Q: How does a nanobody grip a site that mixes exposed hydrophobic side chains with charged ones, spread over helices and loops? The target is a helix-turn-helix transcriptional regulator from Bifidobacteriaceae.

Target sequence: MTTATISPKVAAQAESVSLQDIVTRNMKVAMTLRNVKQKDLANALGVDRSSISQKMTRRVAWSLEDIEKASDFFHVKPEALVAGHGFEPWTSGL

Starting nanobody: QLQLVESGGGLVQAGGSLRLSCTASGSTWWMGWFRQGPGKEREFVAYITIEHGSPDYADSVKGRFTISRDNAKNTLYLQMNSLKSEDTAVYYCAAIDDDDPPGDLVWGKGTRVTVSS

This is the structural model for those sequences.
């Protein structure tokens, strides 16, 4: 058995993008494609605009409720907001 | 902060071709093209992501435009063929960085494309 020490550097270079960052990226793409501002998303999620800013900057996490409400607002399946490859062509109703 | 510089716009006759370029100052996770025609709102044209899926296009440009990306150069391309007068617009590059956490979406200044009949 080869005991290759997978160096921490190699593991870090292959680092996973956190699910929270994936959601943030997908939210930003959806907002851009639908011409939605942070104030509009805040209204759709039932939170104030500062809460959206805090989620966008990773100070506060996106909740499952946020993802459900945003998916309804954007007319996509919730899975599209957590997809690590971004919005897929088959889920884009643009 | 990420910066985008578009180039390749110009005057072309209907049926002609142009290739637009957009160079980013750093790595990006998502890049796309938008356009704004005279008296119209900015509209989506095409996008591509770093994690490969098929590129996606607006219906009005499918089959005529091809988006591609050179990751080593941080450069996005839009090959525009069979151009029509309705393709006349300022074309904007847009991108999201691959930072953690991701930055805001960034826009270029635009490059003008005029298609004459």
């Amino acid at each position: 058995m080869t005991t290759a020490t997978i160096s921490p550097k190699v593991a870090a270079q292959a680092e996973s993008v956190s699910l929270q960052d994936i959601v943030t990226r997908n939210m930003k793409v959806a907002m851009t494609l639908r011409n939605v501002k942070q104030k509009d998303l805040a209204n759709a999620l039932g939170v104030d605009r500062s809460s959206i800013s805090q989620k966008m900057t990773r100070r506060v996490a996106w909740s499952l409720e946020d993802i459900e409400k945003a998916s309804d607002f954007f007319h996509v399946k919730p899975e599209a907001l957590v997809a690590g490859h971004g919005f897929e062509p088959w889920t884009s109703g643009l | 902060q990420l910066q985008l510089v578009e180039s390749g716009g110009g005057l072309v006759q209907a049926g002609g071709s142009l290739r637009l370029s957009c160079t980013a100052s750093g790595s990006t996770w998502w890049m796309g093209w938008f356009r704004q025609g005279p008296g119209k709102e900015r509209e989506f044209v095409a996008y591509i992501t770093i994690e490969h899926g098929s590129p996606d296009y607006a219906d009005s440009v499918k089959g005529r435009f091809t988006i591609s990306r050179d990751n080593a150069k941080n450069t996005l391309y839009l090959q525009m063929n069979s151009l029509k007068s309705e393709d006349t617009a300022v074309y904007y590059c847009a991108a999201i960085d691959d930072d953690d956490p991701p930055g805001d979406l960034v826009w270029g200044k635009g490059t003008r494309v005029t298609v004459s009949s």

A: It has to cover the greasy surface while leaving polar groups with partners or water. The structures and binding effects discussed here are all computed, not measured. Numbering runs sequentially along each chain, with no antibody scheme.

At the start, binder Trp30, Phe34, Phe44, Leu105 and Trp107 cover the target's helical Val29, Thr32 and Leu33. The binder's long loop, around positions 98 to 104, meets target Arg25, Lys28 and Arg58.

Q: What do Asp97→Tyr and Asp100→Arg do to the binder?

A: Predicted binding is unchanged. Either residue at 97 only grazes target Arg25. Position 100 loses a salt bridge with target Arg58 but escapes the like charge of Asp21 and rests against Val17. Binder Asp98 trades its backbone hydrogen bond to target Arg25 for a salt bridge. These effects may cancel.

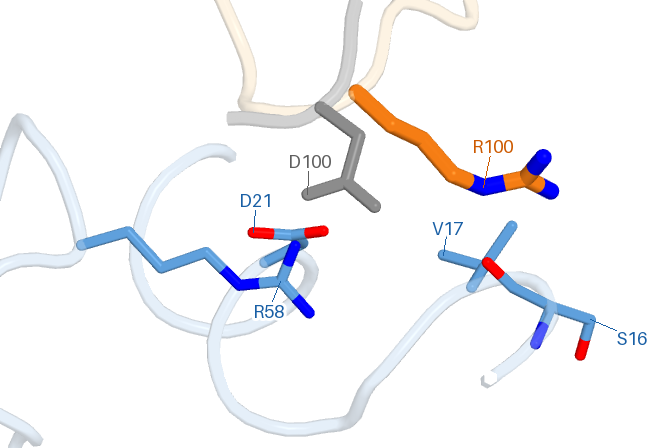
Asp100→Arg, old side chain gray and new orange, with target Ser16, Val17, Asp21 and Arg58 in blue. Here and below, any dashes link polar atoms that lie close in one sampled model; the text counts only contacts that most of the models share.

Q: And Tyr47→Ala with Leu105→Ile?

A: This mutant also leaves predicted binding about the same. Alanine gives up a hydrogen bond to the backbone of target Phe87, which seems dispensable here. Isoleucine, similarly hydrophobic to leucine, still covers target Thr32.

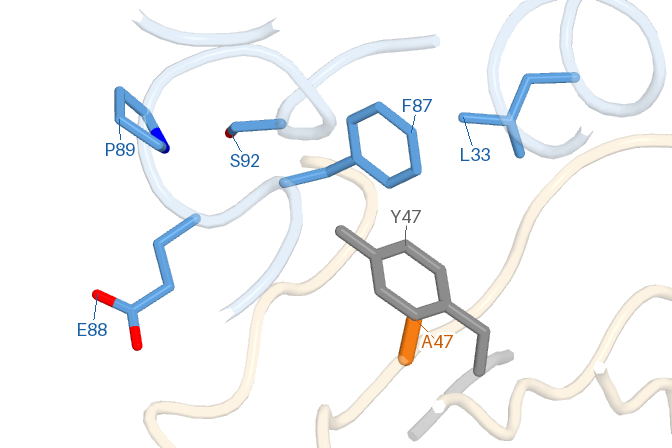
Tyr47→Ala with target Leu33, Phe87 and Pro89.

Q: What about Pro101→Thr with Leu105→Tyr?

A: Predicted binding is reduced. The proline lay against target Thr57 and Arg58, the leucine against Thr32, and the mutant cannot be placed reliably. A looser loop or an oversized ring could be responsible.

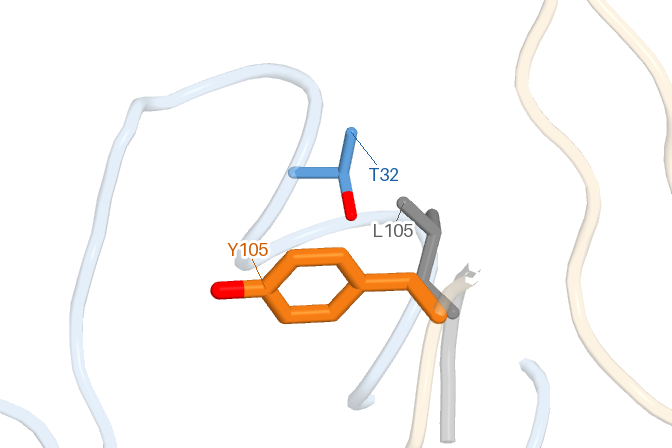
Leu105→Tyr, overlaid on the earlier pose, beside target Thr32.

Q: How do Trp30→Leu and Asp56→Tyr fare?

A: They reduce predicted binding, and the bound position becomes uncertain. Binder Trp30 covered target Val29, whereas Asp56 only brushed target Pro89 and Ser92. Losing the broad ring is a plausible cause, though neither substitution is isolated.

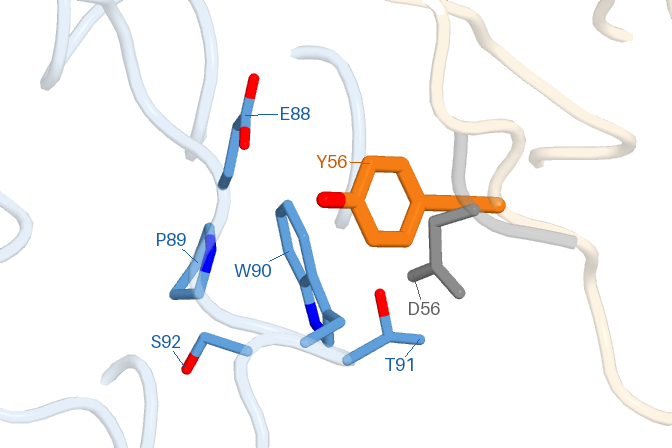
Asp56→Tyr with target Glu88 through Ser92.

Q: And Pro55→Thr alone?

A: There is no real change in predicted binding. The proline had no lasting contact, and threonine just reaches target Pro89. Binder Thr49 also settles against target Gly86, without evident benefit.

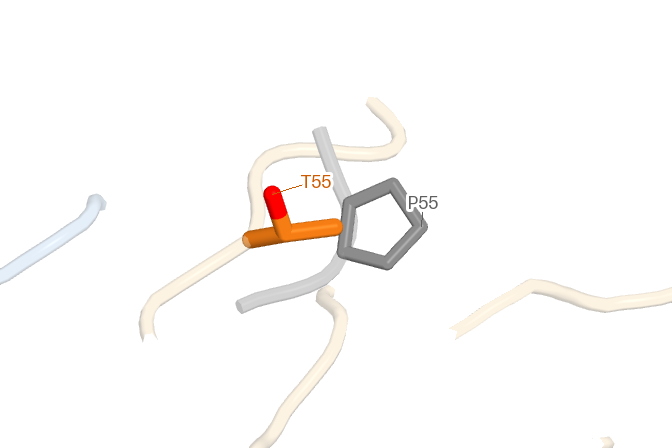
Pro55→Thr, with no target residue near enough to draw.

Q: What does Ser54→Met do?

A: Predicted binding holds level. A glancing contact with target Pro89 becomes one with Glu88, so the longer side chain apparently finds little to bury.

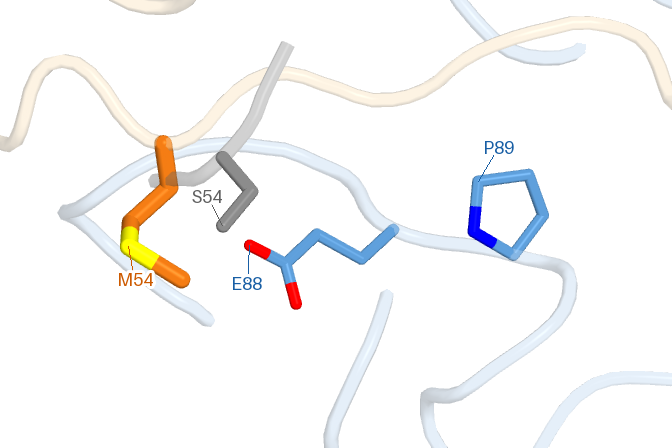
Ser54→Met near target Glu88 and Pro89.

Q: Suppose Trp30→Leu is paired with Pro101→Thr?

A: Predicted binding falls, with no dependable pose. The original residues covered target Val29, Thr57 and Arg58. Both substitutions have appeared in other weaker mutants, which casts suspicion on each without separating them.

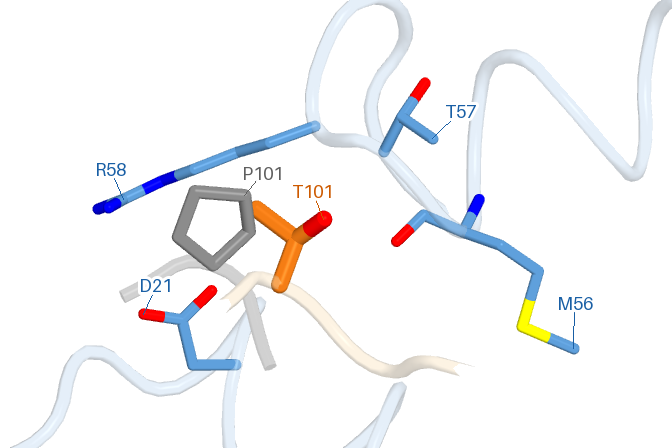
Pro101→Thr, overlaid on the earlier pose, with target Asp21, Met56, Thr57 and Arg58.

Q: And Pro101→Thr with Asp104→Ser?

A: This pair reduces predicted binding too. Besides the loss of the proline, neutral serine cannot replace the aspartate's salt bridge to target Lys28. That may matter, but the mutant's placement is too uncertain to show new contacts.

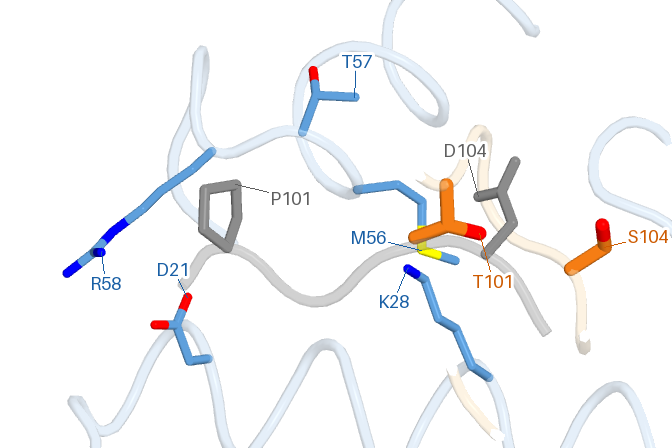
Pro101→Thr and Asp104→Ser, overlaid on the earlier pose, with target Lys28, Thr57 and Arg58.

Q: What comes of Thr49→Ile with Pro101→Ala?

A: Reduced predicted binding, again without a trustworthy pose. Binder Thr49 hydrogen-bonded to the backbone of target His85, and isoleucine has no hydroxyl. Alanine lacks proline's constraining ring. Either loss could contribute, and the starting sequence remains the working design.

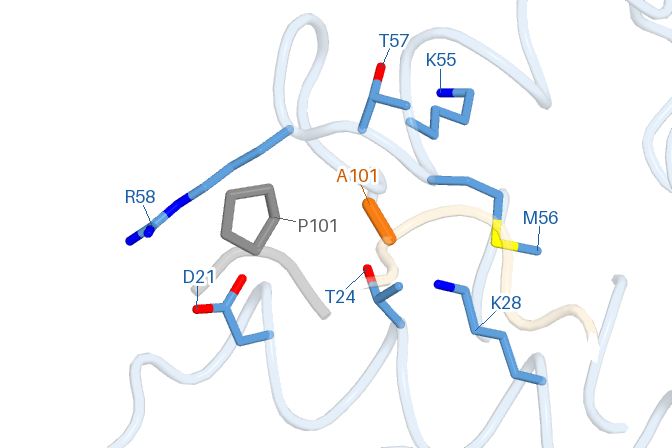
Pro101→Ala, overlaid on the earlier pose, with target residues including Thr57 and Arg58.

Q: How about Asp98→Leu with Pro102→Asn?

A: Predicted binding is improved, and this becomes the working design. Positions 98 and 102 keep their backbone hydrogen bonds to target Arg25 and Lys28 respectively, but the proline's packing against target Asp21, Thr24 and Arg25 goes, and the nanobody shifts.

Binder Glu41 now hydrogen-bonds to target Asn35, Tyr47 meets target Leu33, and Ile96 meets target Arg25. Binder Asp99 loses its backbone bond to that arginine, and Asp100 leaves both its salt bridge with target Arg58 and the repulsion from target Asp21. The new seating may explain the gain, which belongs to the pair.

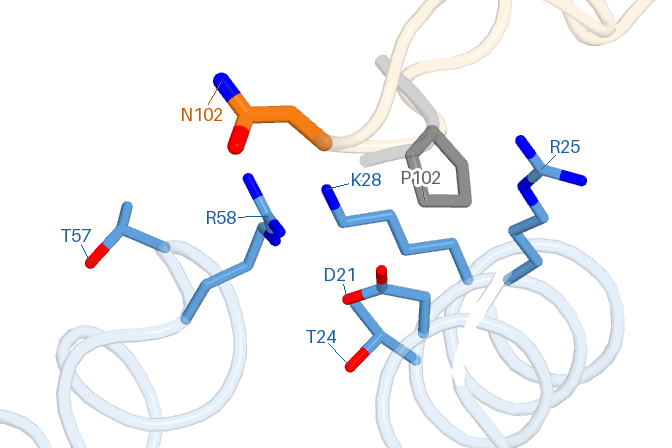
Pro102→Asn with target Asp21, Thr24, Arg25 and Lys28.

Q: From there, what do Pro55→Thr and Leu98→Tyr do?

A: They improve predicted binding, and both are carried forward. Position 55 still skims target Pro89, and 98 keeps its backbone bond to target Arg25, so the contacts do not explain why.

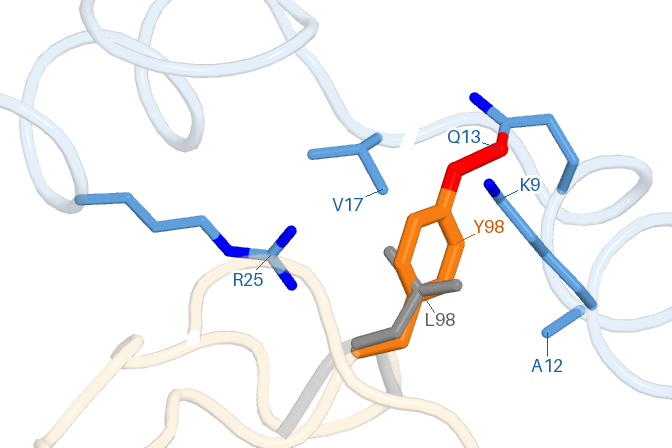
Leu98→Tyr with target Gln13, Val17 and Arg25.

Q: And Tyr98→Leu with Pro101→Arg?

A: Predicted binding is unchanged, so the working design stays. The backbone bond at 98 persists. Arginine loses the proline's backbone bond to target Arg58, but gains a hydrogen bond to the backbone of target Ser16 and a salt bridge with Asp21. It also lies against the positive Arg58, which may offset those gains.

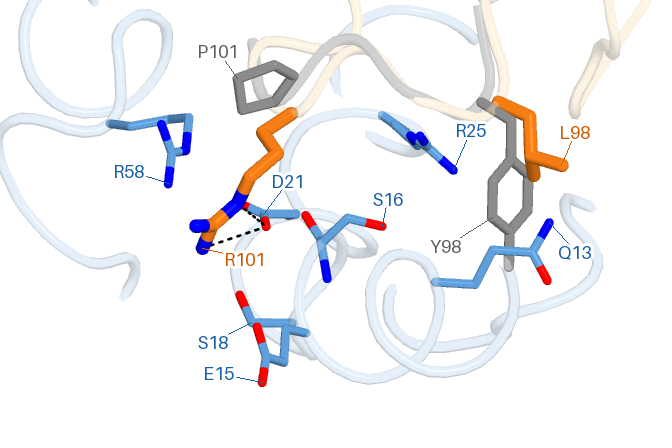
Pro101→Arg and Tyr98→Leu with target Ser16, Asp21, Arg25 and Arg58.

Q: What happens with Trp30→Leu and His52→Arg?

A: Predicted binding is greatly reduced, and no reliable pose emerges. In the working design, Trp30 covers target Val29 and Leu33, while His52 rests on target His85. Leucine is smaller, and arginine replaces a compact ring with a long charged chain. Every mutant carrying Leu30 has fared worse, though always with a second substitution.

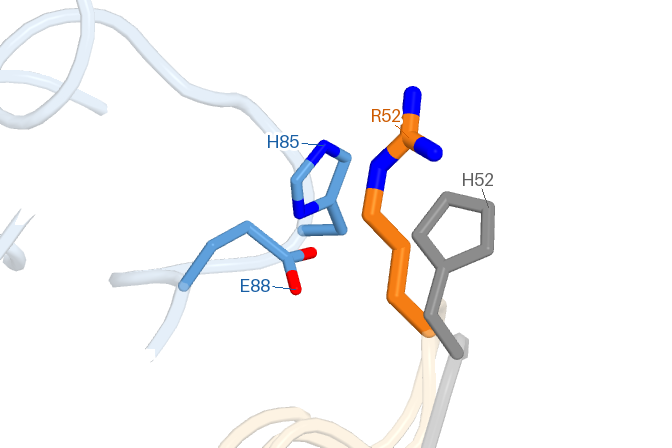
His52→Arg, overlaid on the earlier pose, with target His85 and Glu88.

Q: And Tyr98→Thr with Pro101→Ala?

A: Predicted binding stays about the same, and neither is kept. Threonine retains the backbone bond to target Arg25, which needs no particular side chain. Alanine still touches target Arg58, though the hydrogen bond is gone. Proline at 101 therefore seems dispensable in this design.

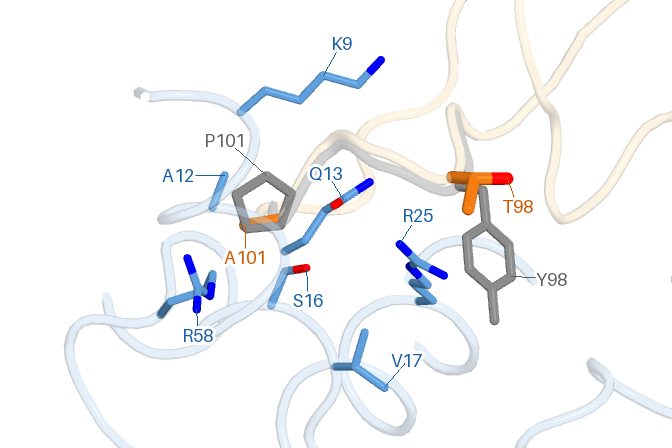
Pro101→Ala and Tyr98→Thr with target Val17, Arg25 and Arg58.

Q: What about Thr49→Tyr?

A: This single substitution improves predicted binding and joins the working design. Threonine only skimmed the target loop from His85 to Glu88. Tyrosine lies along target Gly84, His85 and Gly86 and hydrogen-bonds to the helical Asn26. Glycines leave backbone exposed, which probably suits a flat ring with a polar tip.

Elsewhere, binder Arg42 gains a backbone bond to target Asn35, while Trp29 loses its hold on target Gly84 and His85, and Trp30 on target Leu33.

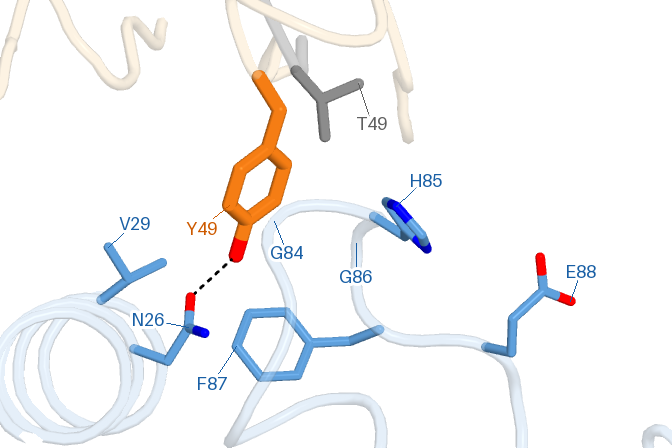
Thr49→Tyr with target Asn26, Gly84, His85 and Gly86.

Q: And His52→Tyr with Tyr98→Phe?

A: Predicted binding is sharply reduced. Histidine both touched and hydrogen-bonded to target His85, whereas the bulkier tyrosine sits against Gly84. Binder Tyr98 lay on target Val17 and made a backbone bond to Arg25, but phenylalanine holds no lasting contact. The nanobody shifts, and its Arg42 loses the bond to target Asn35. Since mutants with leucine or threonine at 98 were tolerated, position 52 is the likelier cause, though that is an inference.

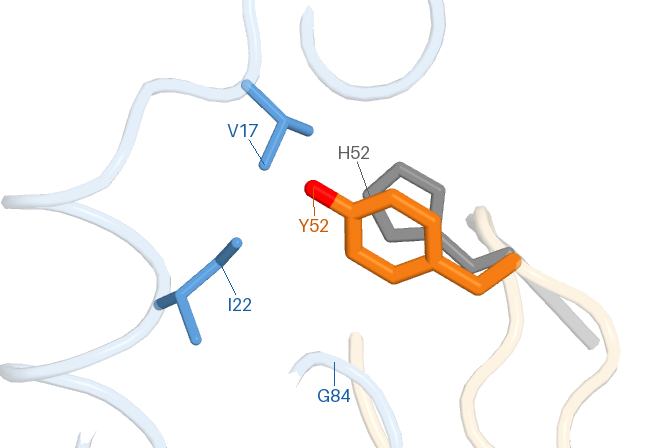
His52→Tyr, with the old binder overlaid on the new pose, near target Val17, Ile22 and Gly84.

Q: Which design comes out best overall?

A: The one carrying Thr49→Tyr, Pro55→Thr, Asp98→Tyr and Pro102→Asn. Its predicted binding is greatly improved over the start, and its interface is modelled with confidence.

Final sequence: QLQLVESGGGLVQAGGSLRLSCTASGSTWWMGWFRQGPGKEREFVAYIYIEHGSTDYADSVKGRFTISRDNAKNTLYLQMNSLKSEDTAVYYCAAIDYDDPNGDLVWGKGTRVTVSS

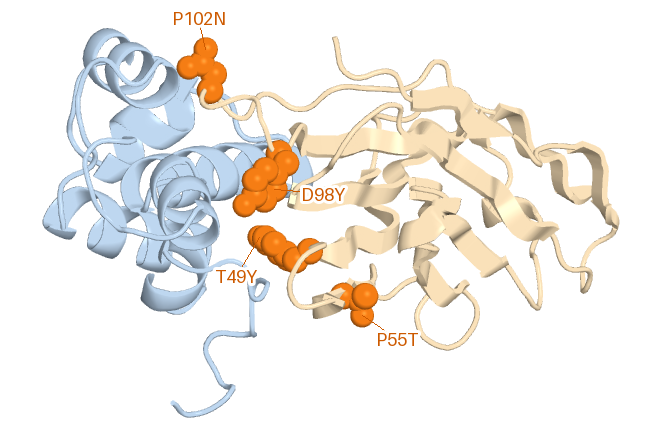
The final complex, target pale blue and binder pale orange, with side chains that differ from the start as orange spheres.

Q: So what does this target want from a binder?

A: The predictions favor large hydrophobic side chains over target Val29, Thr32 and Leu33, supplied by binder Trp30, Phe34, Phe44, Leu105 and Trp107. At the target loop around His85, they favor tyrosine at binder position 49, the one gain traced to a single substitution, alongside a retained His52.

The binder's long loop holds target Arg25 and Lys28 largely through backbone hydrogen bonds, including one from Asn102, while Asp104 supplies a negative charge for the lysine. Positions 98 and 101 accept several side chains in the shifted pose, and the extra salt bridge from Arg101 brings no net predicted gain.

The predictions argue against shrinking Trp30, enlarging His52, or replacing Pro101 or Asp104 in the starting loop, although each of those warnings rests on paired substitutions.